Engineer: The target is a transposase IS200-like domain-containing protein: MQYRRNYFEGGSYFFTVNLAERKRCLLVEHIDALREAIRVVRSRHSFQIDPMVVMPDHLHAIFTMPPEDADYPTRWMLIKAGFSRNIPKTERINASRRSKGERGIWQRRFWEHTIQNEDDFLHHIDYIHYNPVKHGYVTRPADWPHSSIHRYIKAGIL

The starting design is an 87-residue minibinder: MTKKERLLAIFIQMLKADVEQFIYLVKNFKKAVKNVKNGKSDKDTKGLTLEQKLDDIEIMAKSIKFDSPEIVKFYKNIVKLYKEIYG

Modelled complex:
């Protein structure tokens, strides 16, 4: 049996979300702006984010959506907008000029993969936590500060 | 299983996930080209134009470090052909 749903009321979804402008450090430079944008959206829209890793120019996360609510596109739209409002105005203006006004600082869309089962979920947890190693920023996942792995280590899961 | 064997298994699964993401973008591009040839909209369910899909492929390739010389050349040829047909 094959599962082929691109959205699913409830469920868990893996994402890759990219900056468009190739600013190599913008997400890390303004990590507190990203955290605040996420906090605000989570205060207004029910969902869980776990795991998550933030790279300088992209991020990966798994959202677990409430039953009967798979509207992760709206949640991402709000997070992206909140991040853009929380960073210095000059960064938004420069990104708009370089993108010819088409997309600002973010890639317009994101990659989404619907988590199919427990093994798939576990593989994507590993993908997320090892991503900084793959990109060559660190040699061990625990050396990357902008990662959910620290919660996993503290909880004794790893 | 040794620590190295576990790490290798993790990296193989990460490579698989990266390739799957890339294949999906290519399939959406192929569908959009087919729709344009048939006189239909080049947008998909995500609302991206053909040019936006090419941009997404480039950004995704950079994000996943999938940059062998052969694959990079292939992407450059696709962009060139797109511009010859639609530019």
């Amino acid at each position: 049996m094959q599962y082929r749903r691109n959205y699913f009321e409830g469920g868990s979804y893996f994402f890759t979300v990219n900056l468009a402008e190739r600013k190599r450090c913008l997400l890390v430079e303004h990590i507190d702006a990203l955290r605040e944008a996420i906090r605000v959206v989570r205060s207004r829209h029910s969902f869980q984010i776990d795991p998550m890793v933030v790279m300088p120019d992209h991020l990966h996360a798994i959202f677990t959506m409430p039953p009967e609510d798979a509207d992760y596109p709206t949640r991402w739209m709000l997070i992206k907008a909140g991040f853009s409002r929380n960073i210095p105005k000059t960064e938004r203006i420069n990104a708009s000029r370089r993108s010819k006004g088409e997309r600002g600082i973010w890639q317009r869309r994101f990659w989404e993969h619907t988590i199919q089962n427990e093994d798939d979920f576990l593989h994507h947890i590993d993908y997320i936590h090892y991503n900084p190693v793959k990109h060559g920023y660190v040699t061990r996942p625990a050396d990357w500060p902008h990662s959910s792995i620290h919660r996993y280590i503290k909880a004794g899961i790893l | 299983m040794t620590k190295k064997e576990r790490l290798l298994a993790i990296f193989i699964q990460m490579l698989k996930a990266d390739v799957e993401q890339f294949i999906y973008l290519v399939k959406n591009f192929k569908k959009a080209v087919k729709n344009v040839k048939n006189g239909k909209s080049d947008k998909d369910t995500k609302g991206l134009t053909l040019e936006q899909k090419l941009d997404d492929i480039e950004i995704m390739a950079k994000s996943i470090k999938f940059d062998s010389p052969e694959i990079v050349k292939f992407y450059k040829n696709i962009v060139k052909l797109y511009k010859e047909i639609y530019g």

Where do they meet?

Analyst: All structures and binding outcomes here are computed, not measured. The binder's first helix lies along the target's helical patch of His123, Asp126, Tyr127, Tyr130, Val133 and Lys134, and reaches Trp111 on a strand. The binder's connecting loop and second helix meet a target loop carrying Gln107, Arg108 and Arg109. Each candidate is compared with the baseline, the best design so far.

Engineer: The first candidate changes leucine 48 to proline and methionine 60 to glycine. These binder residues rest against target Arg109 and Trp111, respectively. What happens?

Analyst: Predicted binding is weaker, and no reliable pose emerges. Both substitutions remove hydrophobic bulk, and glycine may loosen the second helix, but their effects cannot be separated.

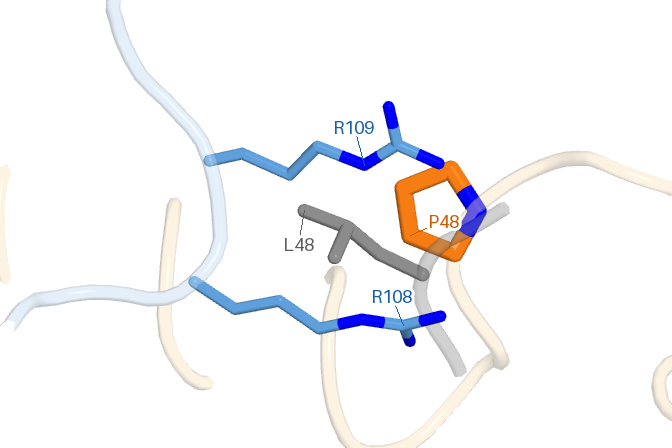
Leucine 48 to proline, overlaid on the earlier pose, with the old side chain gray, the new one orange, and target Arg108 and Arg109 blue. In every panel, a dashed line is a polar contact in that particular model; some don't hold up in repeat predictions, and the text doesn't count them.

Engineer: What about methionine 14 to alanine? In the first helix, it sits among target Tyr127, Tyr130 and Lys134.

Analyst: Predicted binding is much weaker, with the binder's placement uncertain. Alanine is probably too short to fill the space between those aromatic rings and the lysine chain.

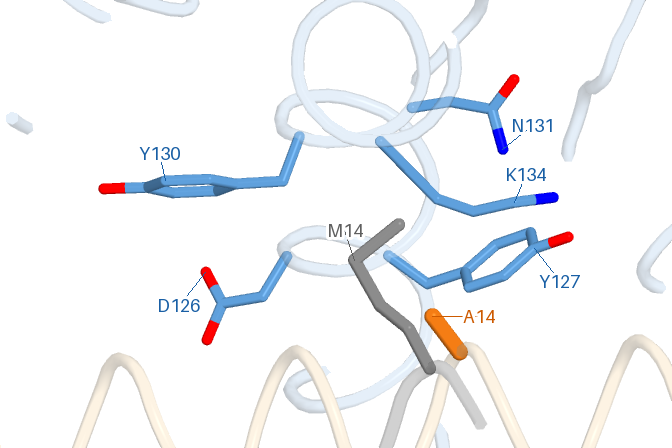
Methionine 14 to alanine, with target Tyr127, Tyr130 and Lys134.

Engineer: And aspartate 55 to glycine, in the second helix? The aspartate only grazes target Arg103.

Analyst: That gives much weaker predicted binding and no dependable pose. So faint a contact hardly explains it; glycine's flexibility may destabilize the helix.

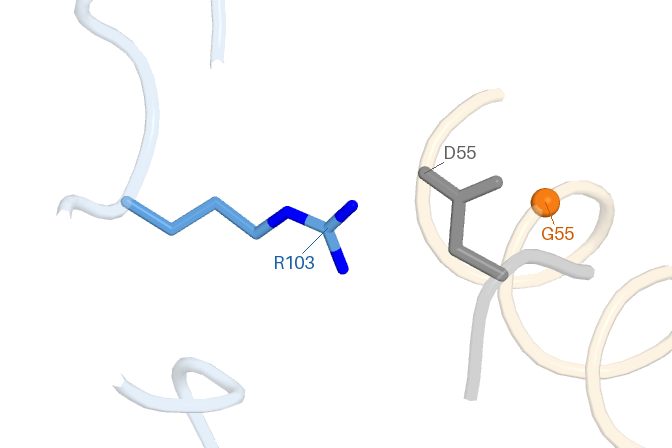
Aspartate 55 to glycine, overlaid on the earlier pose near target Arg103.

Engineer: The binder's loop just brushes target Arg109 at Gly47. How does glycine 47 to tyrosine fare?

Analyst: Binding is predicted to be weaker, so the starting design remains the baseline. The pose is unresolved, but the loop may need glycine's flexibility or lack room for a ring here.

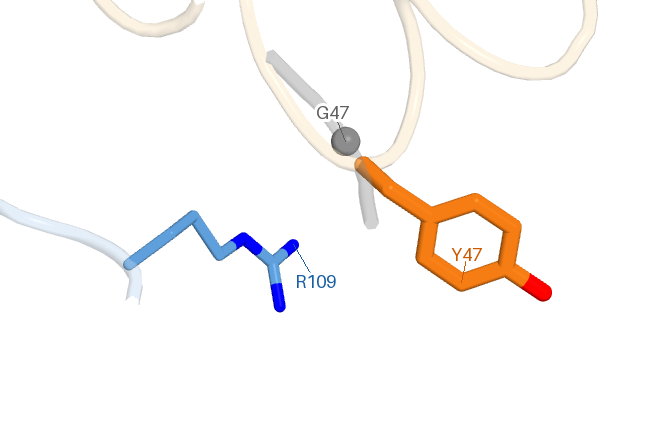
Glycine 47 to tyrosine, overlaid on the earlier pose near target Arg109.

Engineer: Next come alanine 17 to phenylalanine and glutamine 52 to glutamate, one in each helix. The alanine touches target Tyr127, the glutamine target Arg108.

Analyst: Predicted binding is much stronger, and both enter the baseline. Binder Phe17 lies against target His123, His124 and Tyr127, while Glu52 forms a salt bridge with target Arg108 and touches Arg109. Broader aromatic packing and complementary charge could both contribute. The binder also shifts: its Met60 leaves target Trp111, and its Ser63 trades hydrogen bonds with target Asn18 and His135 for one with Lys134.

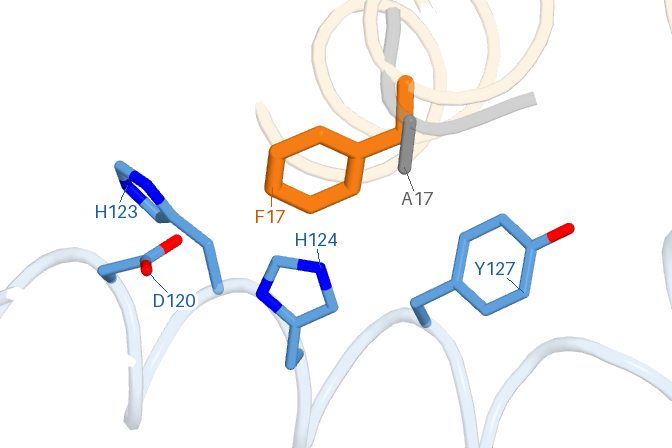
Alanine 17 to phenylalanine, with target His123, His124 and Tyr127.

Engineer: What of aspartate 44 to tyrosine? That binder loop residue has no consistent target contact.

Analyst: It makes predicted binding stronger and is carried forward. The tyrosine lies against target Arg108 and Arg109, plausibly because an aromatic face suits arginine's flat, charged end. The pose adjusts, adding a hydrogen bond from binder Gln21 to target Thr16 and a salt bridge from binder Asp42 to target Arg109. Binder Glu52 loses its bridge, so that pairing seems dispensable.

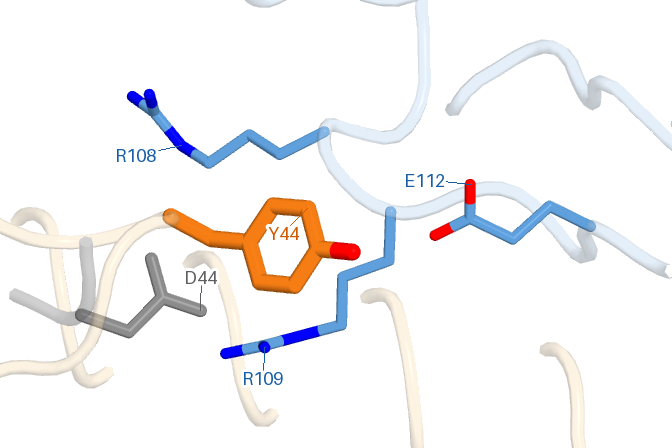
Aspartate 44 to tyrosine in the new pose, with target Arg108, Arg109 and Glu112.

Engineer: Another candidate pairs leucine 48 to phenylalanine with glutamate 70 to arginine. The leucine now touches target Arg108, and the glutamate, in the second helix, touches target His135.

Analyst: The pair has weaker predicted binding and is not kept. The binder sits differently, with Phe48 lacking a steady partner and Arg70 hydrogen bonding to target Ser46 and touching target Phe47 and Thr64. These contacts outside the original site apparently do not compensate, and either substitution could be responsible.

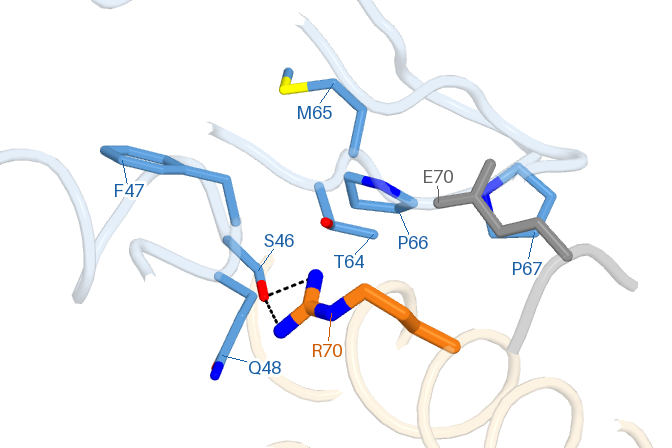
Glutamate 70 to arginine in the new pose, with target Ser46, Phe47 and Thr64.

Engineer: How about asparagine 28 to histidine? From the first helix, the asparagine leans on target Arg109.

Analyst: Stronger predicted binding makes this the new baseline. Histidine keeps that contact and adds a hydrogen bond to the arginine, so its ring probably offers both a flat surface and an acceptor. Elsewhere, binder Asp56 gains a salt bridge with target Arg108, and binder Ser63 and Phe66 engage target Arg22.

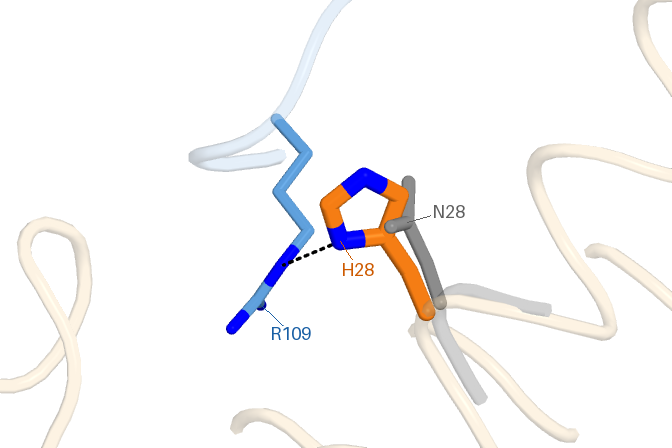
Asparagine 28 to histidine, with target Arg109.

Engineer: And histidine 28 to aspartate, replacing that ring and its hydrogen bond to target Arg109?

Analyst: Predicted binding becomes much weaker, so histidine stays. Aspartate finds no lasting contact, and in the shifted pose binder Tyr44 leaves target Arg109. Asparagine and histidine both reach that arginine, suggesting that a neutral polar group fits better here than an opposite charge.

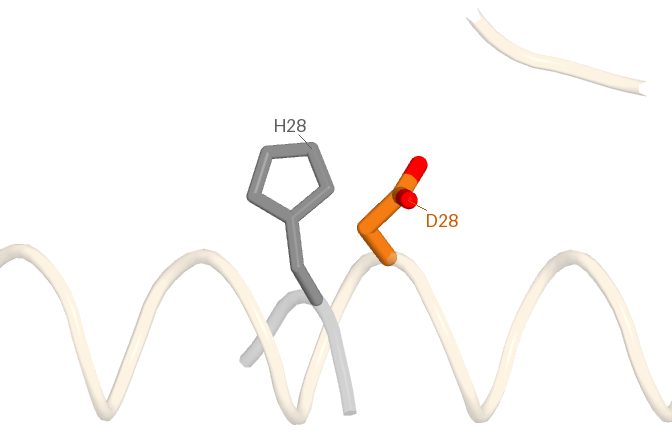
Histidine 28 to aspartate, with the old binder overlaid on the new pose.

Engineer: What does isoleucine 10 to methionine do? This first-helix residue contacts target Asp126 and Tyr130.

Analyst: Predicted binding is essentially unchanged, and the baseline keeps isoleucine. Methionine touches the same partners, so either hydrophobic chain seems adequate. Changes elsewhere, including a salt bridge from binder Glu58 to target Arg98, bring no clear net benefit.

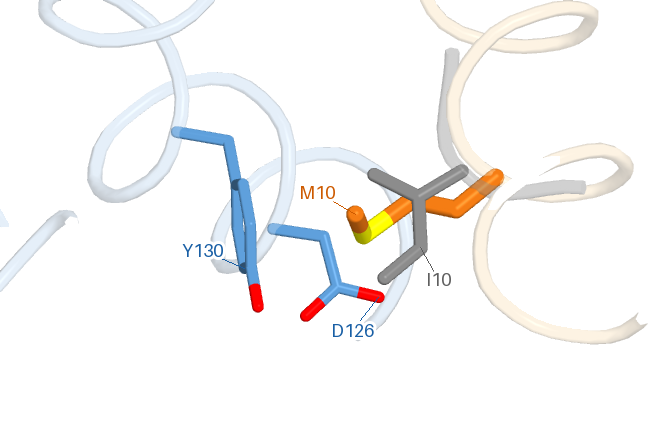
Isoleucine 10 to methionine, with target Asp126 and Tyr130.

Engineer: Further along that helix is tyrosine 24 to methionine. The tyrosine rests on target Trp111.

Analyst: Here predicted binding is much weaker. Methionine makes no stable contact, the binder moves, and its Asp56 loses the bridge to target Arg108. A flexible chain probably cannot replace a broad ring against tryptophan.

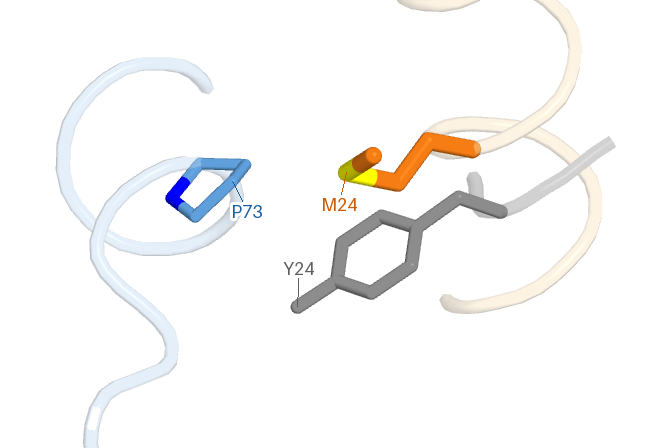
Tyrosine 24 to methionine in the new pose, with target Pro73.

Engineer: What about phenylalanine 17 to isoleucine together with glycine 47 to histidine? The phenylalanine spans target His123, His124 and Tyr127, while the glycine now has no regular partner.

Analyst: Together they give much weaker predicted binding. The binder adopts another orientation, with Ile17 against target Trp111 and His47 hydrogen bonding to the backbone of target Arg44. Losing the ring, the loop glycine or both may undermine the earlier arrangement.

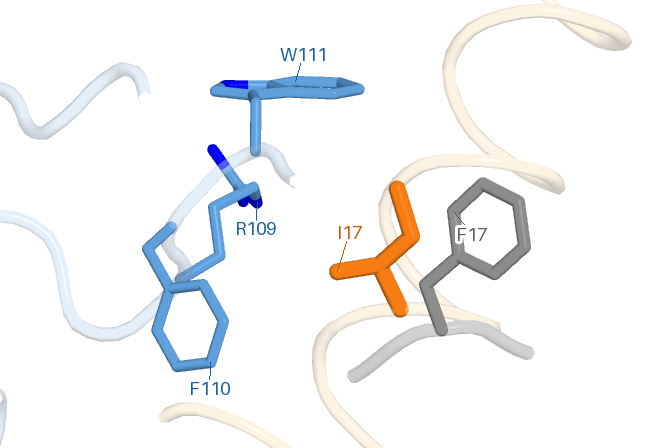
Phenylalanine 17 to isoleucine in the new pose, with target Arg109, Phe110 and Trp111.

Engineer: And glutamine 21 to aspartate? This first-helix glutamine hydrogen bonds to target Thr16 and touches Trp111.

Analyst: Binding is predicted to be much weaker. Aspartate still touches the tryptophan but loses the hydrogen bond. It is probably too short, and its charge may be costly beside an aromatic surface.

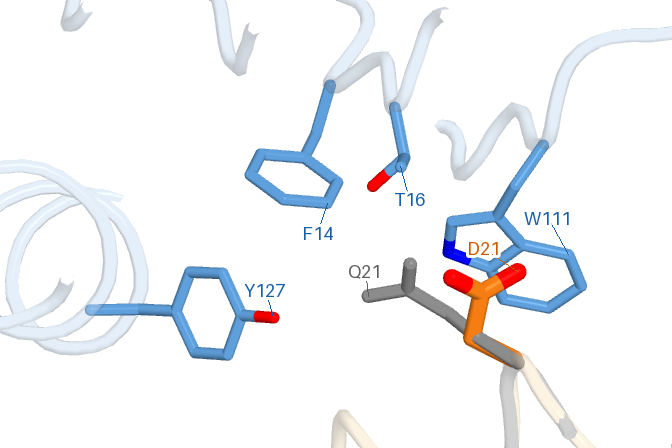
Glutamine 21 to aspartate, with target Phe14, Thr16, Trp111 and Tyr127.

Engineer: In the binder's loop, how does tyrosine 44 to glutamine fare? The ring currently lies against target Arg109.

Analyst: Much weaker predicted binding follows. Glutamine holds no steady contact, and as the pose shifts, binder Gln21 loses its bond to target Thr16 and binder His28 its packing against Arg109. Neither aspartate nor glutamine engages the target from here, which suggests the ring matters.

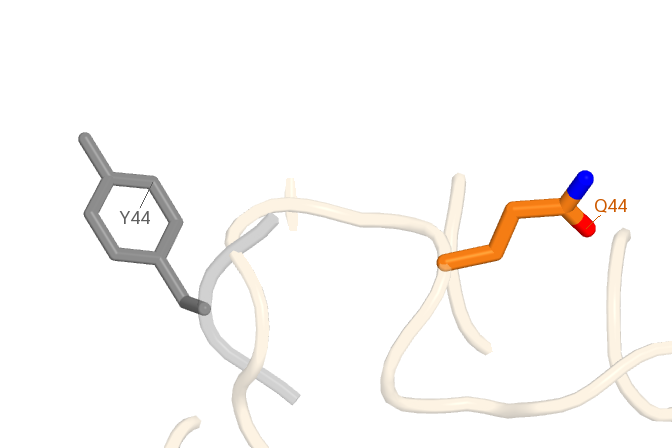
Tyrosine 44 to glutamine, with the old binder overlaid on the new pose.

Engineer: What happens with alanine 32 to tyrosine? This first-helix alanine scarcely reaches target Arg109.

Analyst: Predicted binding is much weaker, with no trustworthy pose. The contacts do not explain this, though a bulky ring might crowd the binder's own fold or the nearby interface.

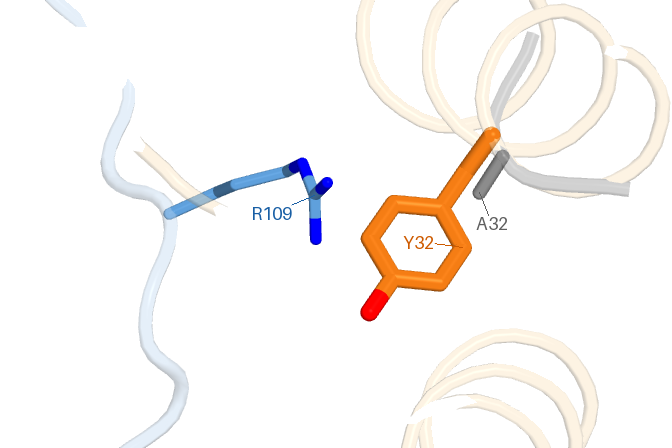
Alanine 32 to tyrosine, overlaid on the earlier pose near target Arg109.

Engineer: Which design ranks highest overall?

Analyst: The one combining alanine 17 to phenylalanine, asparagine 28 to histidine, aspartate 44 to tyrosine and glutamine 52 to glutamate. Its predicted binding is much stronger than the starting design's, and its interface is confidently modelled. Its sequence is: MTKKERLLAIFIQMLKFDVEQFIYLVKHFKKAVKNVKNGKSDKYTKGLTLEEKLDDIEIMAKSIKFDSPEIVKFYKNIVKLYKEIYG

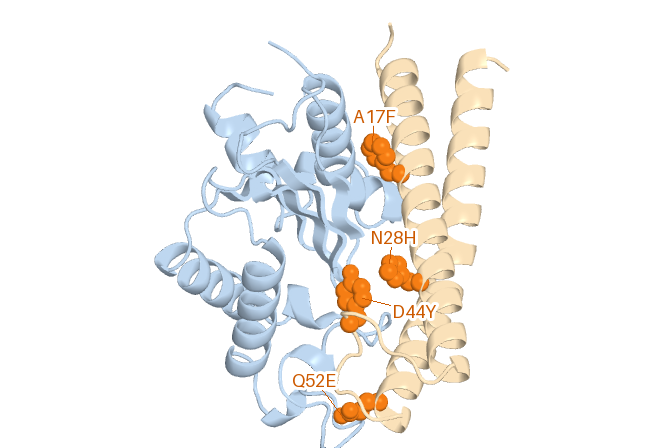
The final complex, with the target pale blue, the binder pale orange, and side chains that differ from the start as orange spheres.

Engineer: So what does this target want from a binder?

Analyst: Along the binder's first helix, the predictions favor a long hydrophobic residue at 14 against target Tyr127 and Tyr130, glutamine at 21 reaching target Thr16, and an aromatic ring at 24 on target Trp111. Binder Phe17 covers target His123, His124 and Tyr127, though its contribution is never isolated, and binder Asp18 pairs with target Lys134. Position 10 accepts isoleucine or methionine.

Around target Arg108 and Arg109, they favor rings, the binder's His28 and Tyr44, alongside salt bridges from its Asp42 and Asp56. They disfavor aspartate at binder positions 21 and 28, glycine at helical position 55, and tyrosine at 32 or 47. Negative charge and aromatic bulk each appear useful only where the local geometry suits them.